A helical minibinder against an ArsR family regulator

A lone tryptophan, set in a loop near the start of the chain, is the most distinctive residue of this site. Beyond it runs a helix rich in alanine and leucine, with charged residues toward either end. The target was an ArsR family transcriptional regulator from unclassified Betaproteobacteria, possibly one domain of it, and the binder had 93 residues. All structures and binding effects here, however plausible, were computed and never measured.

Target: MSFTSTQSSDAAAQLAGWSAHEIESTAALLAALAHPLRLTIVRLLADGERSASDICKATWSSQPNISRHLGVLQNRKVILARKEASRIFYSLRDPKLRTLVAQD

Starting binder: SEEEIDELIERIVQDFAKMMLEVQLKAMAGAFENEEDLEEDFEKLYKKLKKKVKKEMKELGLSREQIEQIDEMMEKFFKAMLEELLEDFEEDQ

Co-folded model of the target and the binder:
């Protein structure tokens, strides 16, 4: 019974349906939006799907730098990548982010 | 209920994202002279959010343990976001 109580304490660290791992992942996601270039990328994608080349042009940033930040956003579940032929297109994963990052 | 707590947590996450957007847009517009101004503004927004969440937790009748868990979660979010904001502000100044 004591192990079950210990697991209940671990499950109680799950606040409702949120595990400690999910809370930490969410903190990392929120921190990802704190970078000005990543915030700019997310705002561009709120208007629609874009290629890395389009993002580079819109931000006046190098392709390696943009690719690095897209990787961070993708790993933190902020954006999705879709392959079409030899090109990769990025979009917001959660439509709710579109509203929250839009100015006015 | 568990569904109501899940919905509260989702609203908290959305409110943090909104706080981040507000502070970052101000920073890009040159609203903060130094890191202390940015930190103070983010802390003010966080205090407002804590008041709102405390009220909602009271309305839901959360246990003391659940309240402590939500407070701890919010502190984790706040610290992670503030650290990133200050790093970016310092580099761009």
């Amino acid at each position: 019974m004591s192990f079950t109580s210990t697991q209940s304490s671990d499950a109680a660290a799950q606040l409702a349906g949120w595990s400690a791992h999910e809370i930490e992942s969410t903190a990392a996601l929120l921190a990802a939006l704190a970078h000005p270039l990543r915030l700019t990328i997310v705002r561009l994608l709120a208007d629609g799907e874009r290629s890395a080349s389009d993002i580079c042009k819109a931000t006046w940033s190098s392709q390696p730098n943009i690719s690095r930040h897209l990787g961070v956003l993708q790993n933190r579940k902020v954006i999705l990548a879709r392959k079409e032929a030899s090109r990769i297109f990025y979009s917001l994963r959660d439509p709710k982010l579109r509203t929250l990052v839009a100015q006015d | 209920s568990e569904e109501e707590i899940d919905e509260l947590i989702e609203r908290i996450v959305q409110d943090f994202a909104k706080m981040m957007l507000e502070v970052q847009l101000k920073a890009m517009a040159g609203a903060f002279e130094n890191e202390e101004d940015l930190e103070e503004d983010f802390e003010k927004l966080y205090k407002k959010l804590k008041k709102k969440v405390k009220k909602e937790m009271k309305e839901l009748g959360l246990s003391r343990e659940q309240i402590e868990q939500i407070d701890e979660m919010m502190e984790k979010f706040f610290k992670a976001m503030l650290e990133e904001l200050l790093e970016d502000f310092e580099e761009d100044q």

The binder met the target with its first and third helices. Each design was made from the best so far, the parent, and compared with it.

The first design had isoleucine in place of Met81, which lay in the binder's third helix against target Leu30. The swap was predicted to enhance affinity and was kept. Ile81 still touched Leu30, while binder Phe16 lost contact with it, and binder Gln24 and Asp88 gained hydrogen bonds. A stiffer, branched side chain may have seated the helix better on this nonpolar patch.

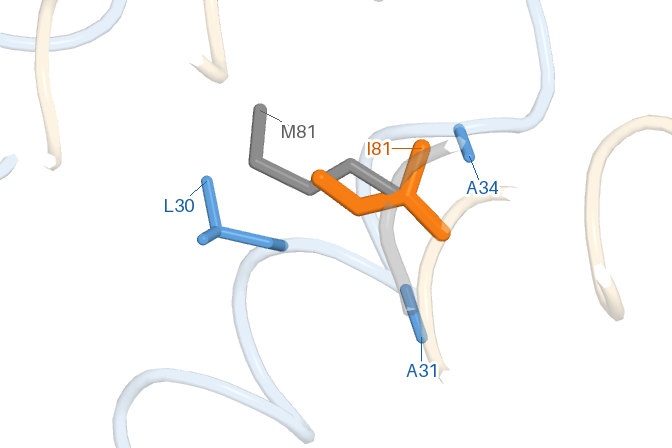
Isoleucine in place of Met81 near target Leu30, Ala31 and Ala34, with the old side chain gray, the new one orange and target residues blue. Here and below, any dashes link polar atoms that lie close in one sampled model; a bond that most other predictions lack is treated as absent in the text.

Next came aspartate in place of Glu84, a third-helix residue that lay across target Ala31 and Ala34 and formed a salt bridge with Arg38. Predicted binding dropped sharply. Asp84 kept Ala31 and paired with both Arg38 and Arg76 of the target, but lost Ala34. Charge alone was evidently not enough, and glutamate's extra carbon probably let it cover the alanines while reaching the arginine.

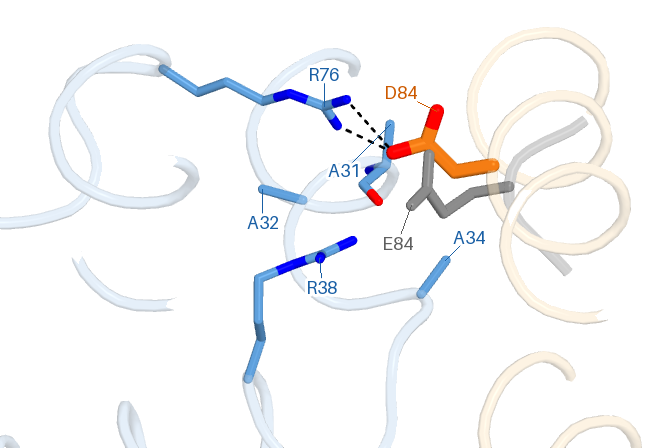
Aspartate in place of Glu84, with target Ala31, Ala34, Arg38 and Arg76.

One design combined aspartate in place of Glu2, which touched target Ala16 from the start of the first helix, with glycine in place of Asp88, which hydrogen-bonded to target His35 from late in the third. This binder was predicted to hold the target more firmly, and both swaps went forward. Asp2 stayed on Ala16, Gly88 only grazed His35 and Pro36, and binder Glu91 took up a hydrogen bond to His35. Removing the side chain may have made room for Glu91, but neither swap was tested alone.

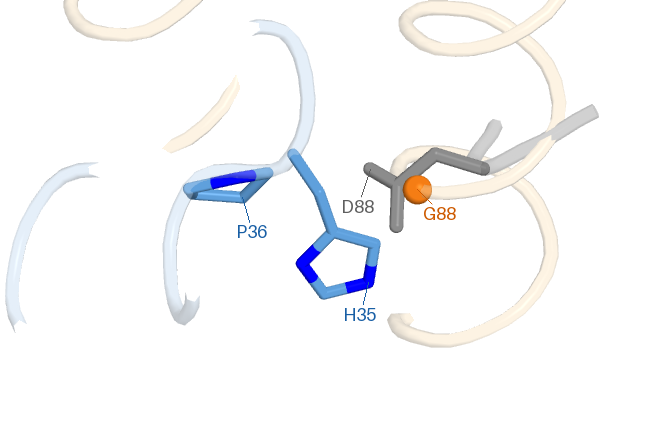
Glycine in place of Asp88, with target His35 and Pro36.

Tyrosine was then put in place of Ile5, which rested on target Leu15 and Ala16 from the first helix. Against the parent, the variant was predicted to bind far more weakly. Tyr5 kept only Ala16, binder Ile9 and Gln66 also lost Leu15, and Asp2 lost Ala16. The large ring seems to have disrupted the close fit around this loop.

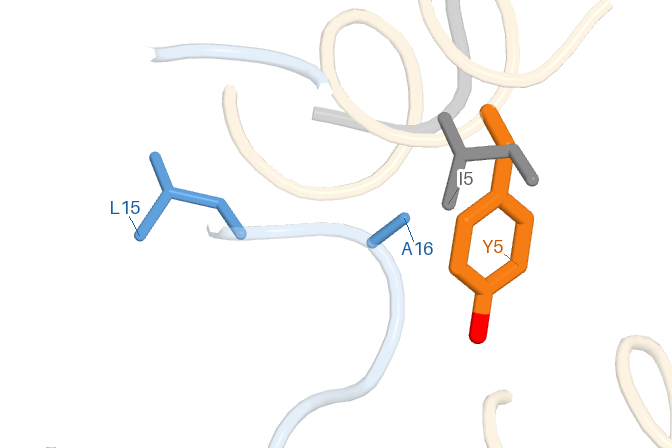
Tyrosine in place of Ile5, with target Leu15 and Ala16.

Farther along the first helix, tryptophan went in place of Gln24, which touched target Ala34 and hydrogen-bonded to the backbone of Leu33, Ala34 and His35. The swap was classed as lowering predicted affinity. Trp24 kept only the bond to Ala34 and lay against Ala34, His35 and Pro36. Its rigid indole was perhaps too bulky to settle where the target helix ends.

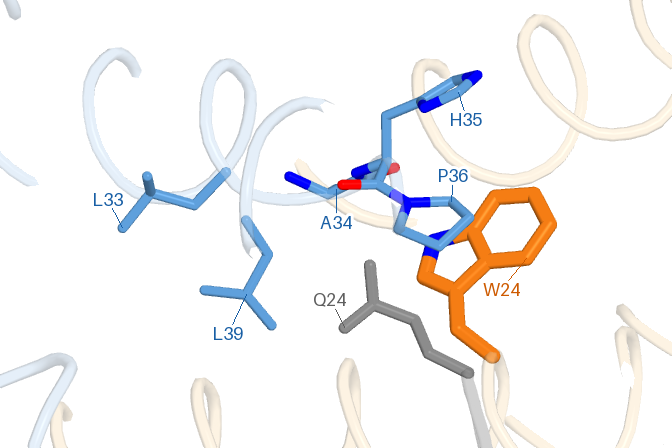
Tryptophan in place of Gln24, with target Leu33 through Pro36 and Leu39.

With serine in place of Asp2, which touched target Ala16, predicted binding stayed level, and the parent was retained. Ser2 only brushed Ala16 and Gly17, suggesting that this peripheral contact and its charge contributed little.

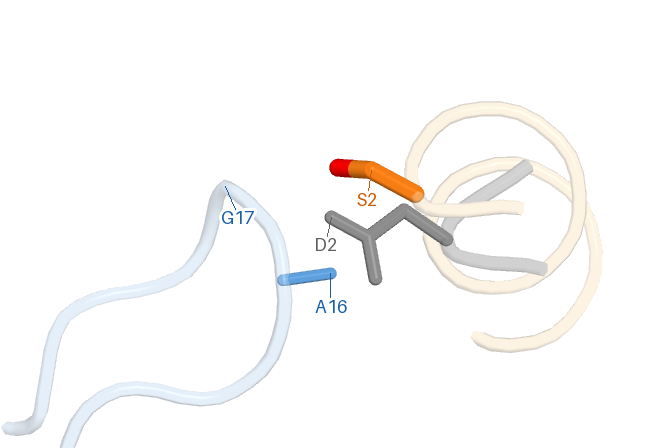
Serine in place of Asp2, with target Ala16 and Gly17.

Histidine was tried in place of Glu10, a first-helix residue that just reached target Trp18. The modelled binder held on about as firmly as before, and the swap was not kept. His10 lay against Trp18, and binder Asp6 traded its hydrogen bond to the Gly17 backbone for one to Trp18. Closer contact with the tryptophan apparently added little.

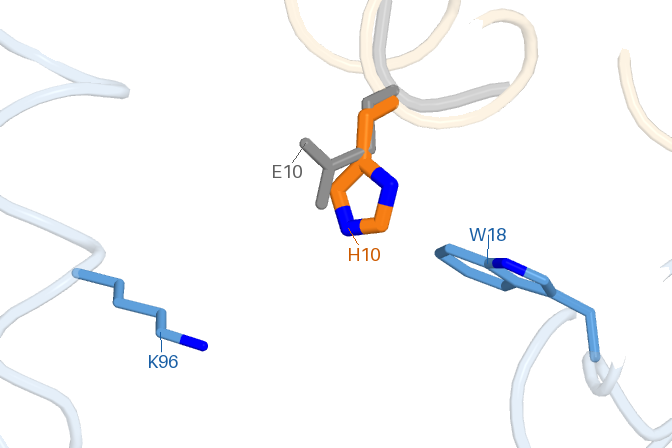
Histidine in place of Glu10, with target Trp18 and Lys96.

The next design had isoleucine in place of Leu21, which sat in the first helix at the fringe of target Leu39 and Arg43. It was predicted to bind more tightly than the parent and replaced it. Ile21 made proper contact with Leu39, and binder Ala80 regained contact with target Ala27. The two side chains are the same size, so the position of the branch probably improved the nonpolar fit.

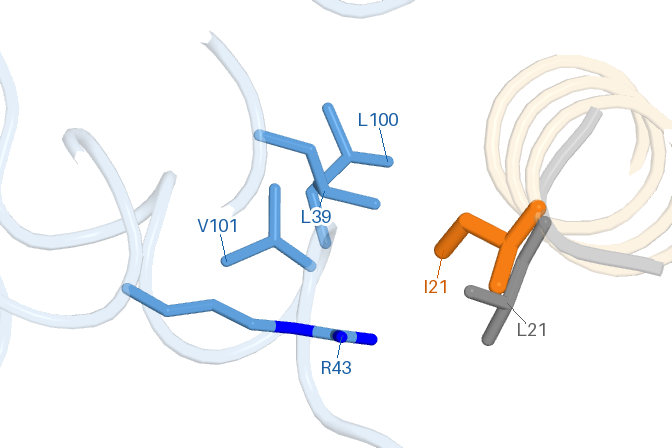
Isoleucine in place of Leu21, with target Leu39, Arg43, Leu100 and Val101.

Isoleucine then went in place of Gln24, which in this parent touched target Ala34 and hydrogen-bonded to the Leu33 and Ala34 backbone. This swap was predicted to raise affinity and was carried forward. Ile24 gave up the hydrogen bonds but nestled against Ala34, His35, Pro36 and Leu39, and binder Glu91 gained a salt bridge with target Arg68. Compact nonpolar packing seems to have outweighed the lost bonds, and isoleucine reached Leu39 where tryptophan had not.

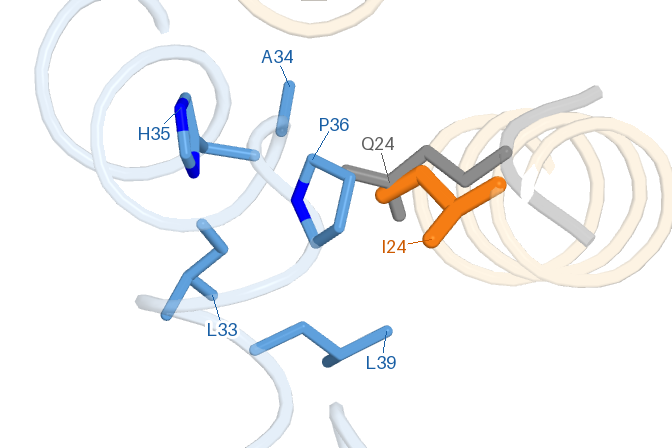
Isoleucine in place of Gln24, with target Leu33 through Pro36 and Leu39.

Another design paired phenylalanine in place of Met20, which touched target Leu33 and Ala34 from the first helix, with threonine in place of Gln69, which touched Leu15 and hydrogen-bonded to the Gln14 backbone from the third. Computed binding was essentially unchanged, and neither was kept. Phe20 added Leu30, while Thr69 stayed on Leu15 and bonded to the Ala13 backbone instead. Binder Asp6 lost its bond to Gly17 and Met28 lost Pro36, so gains and losses may have cancelled.

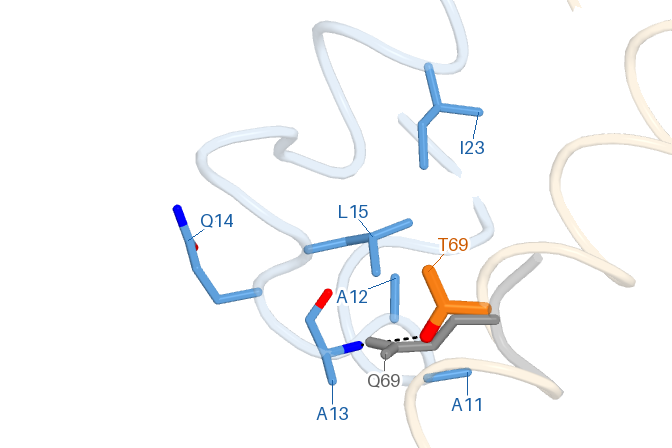
Threonine in place of Gln69, with target Ala11 through Leu15 and Ile23.

Leucine was put in place of Glu84, the partner of target Ala31, Ala34 and Arg38. The binder was predicted to hold the target far less firmly. It could not be placed reliably, so no new contacts could be read. Leucine cannot form a salt bridge, and the likely lesson is that a nonpolar side chain alone did not suffice beside Arg38.

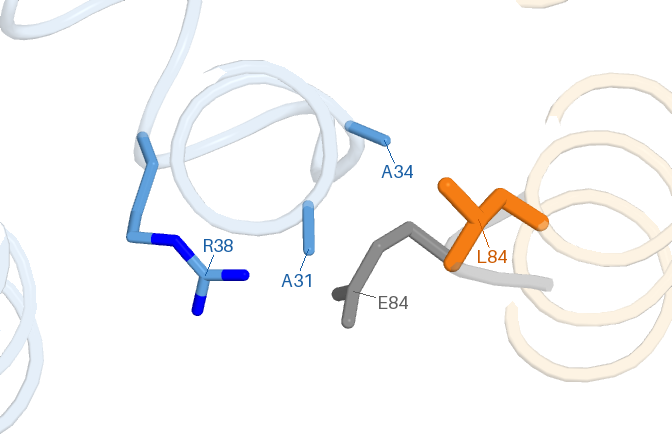
Leucine in place of Glu84, with target Ala31, Ala34 and Arg38.

With isoleucine in place of Val13, which met target Thr26 from the first helix, variant and parent were predicted to bind about equally, and the parent stood. Ile13 touched Trp18 as well as Thr26. There was apparently room for the extra carbon but little reward for it.

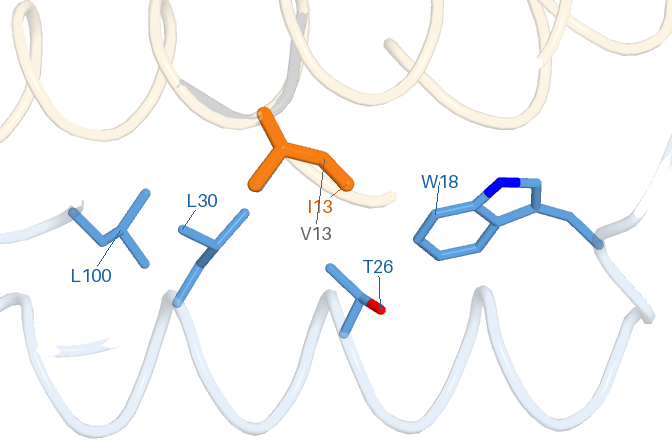
Isoleucine in place of Val13, with target Trp18, Thr26, Leu30 and Leu100.

Isoleucine in place of Met20, the neighbor of target Leu33 and Ala34, came out as preserving predicted affinity and was not adopted. Ile20 kept Ala34 but exchanged Leu33 for Leu30, which binder Phe16 also touched again. This position seems to accept several nonpolar shapes.

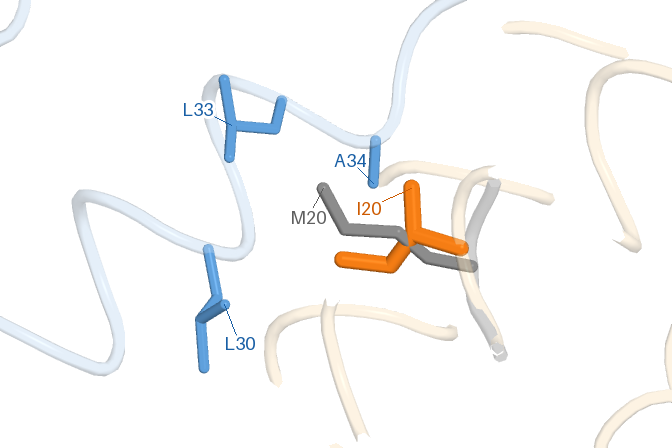
Isoleucine in place of Met20, with target Leu30, Leu33 and Ala34.

Two first-helix swaps came together next: asparagine in place of Asp6, which hydrogen-bonded to the target Gly17 backbone, and leucine in place of Glu10, which skimmed Trp18. Predicted binding stayed level, leaving the parent in place. Asn6 bonded to Trp18 instead, Leu10 leaned on the same residue, and binder Gln69 lost its bond to Gln14. These looked like roughly even trades.

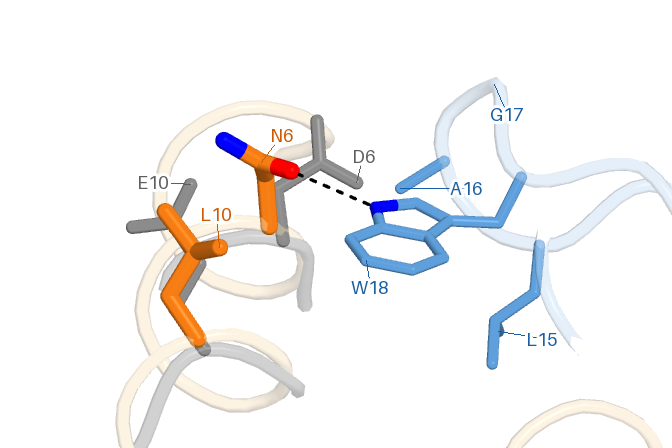
Asparagine in place of Asp6 and leucine in place of Glu10, with target Leu15 through Trp18.

Leucine in place of Glu10, at the edge of target Trp18, was also tried alone. The binder was expected to hold about as firmly as its parent, which was retained. Leu10 again rested on Trp18, and, as with histidine, this seemed to buy little. By inference, the asparagine in the previous design had little effect either.

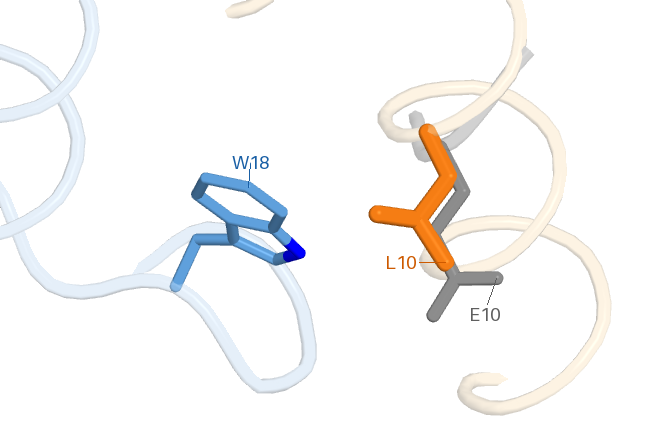
Leucine in place of Glu10, with target Trp18.

Arginine then went in place of Glu84, which spanned target Ala31 and Ala34 and paired with Arg38. Compared with the parent, the variant was predicted to bind far more weakly. Arg84 kept only Ala31, lost the salt bridge and brought its positive charge close to target Arg76. Repulsion probably compounded the loss, and the three replacements together suggest that this position needed both glutamate's charge and its length.

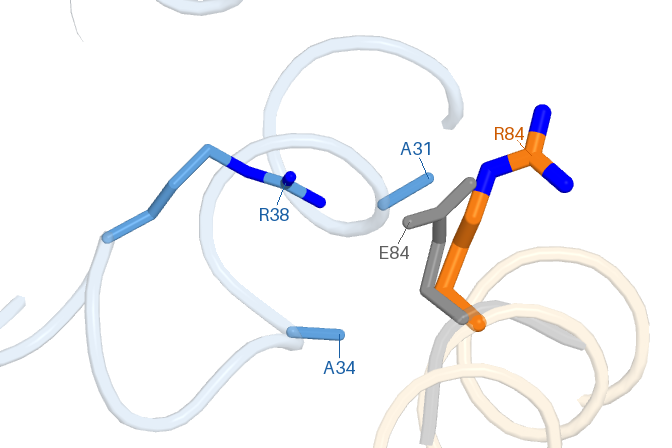
Arginine in place of Glu84, with target Ala31, Ala34 and Arg38.

The best design overall carried Asp2, Ile21, Ile24, Ile81 and Gly88. It was predicted to bind far better than the starting binder, with a confidently modelled interface.

Final binder: SDEEIDELIERIVQDFAKMMIEVILKAMAGAFENEEDLEEDFEKLYKKLKKKVKKEMKELGLSREQIEQIDEMMEKFFKAILEELLEGFEEDQ

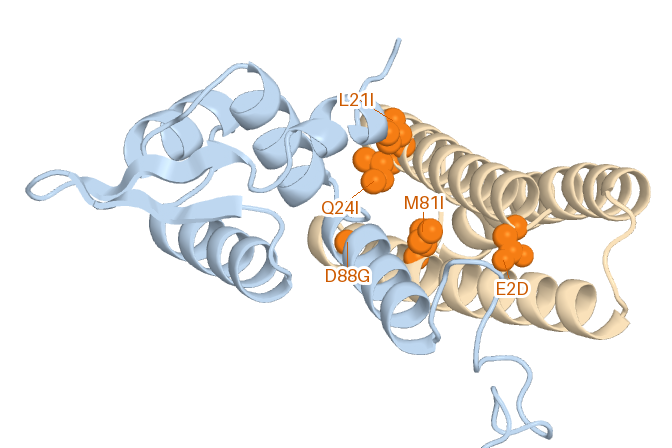
The final complex, with the target pale blue, the binder pale orange and side chains that differ from the start as orange spheres.

The predictions favored compact, branched nonpolar side chains at binder positions 5, 21, 24 and 81: isoleucine against target Leu15 and Ala16, against Leu39 and Val101, against Ala34 through Pro36 and Leu39, and against Leu30, respectively. Binder Phe77 covered Thr26, Ala27 and Leu30, and Lys76 paired with target Glu24, though neither was varied. Position 84 called for glutamate, reaching over Ala31 and Ala34 to Arg38. Glycine at 88, with Glu91 meeting His35 and Arg68, belonged to the favored design but was never isolated. Positions 2, 6, 10, 13, 20 and 69 appeared tolerant, and extra contact with Trp18 brought no clear predicted gain. What the predictions argued against was a bulky aromatic at 5 or 24, and a shorter, uncharged or positive side chain at 84.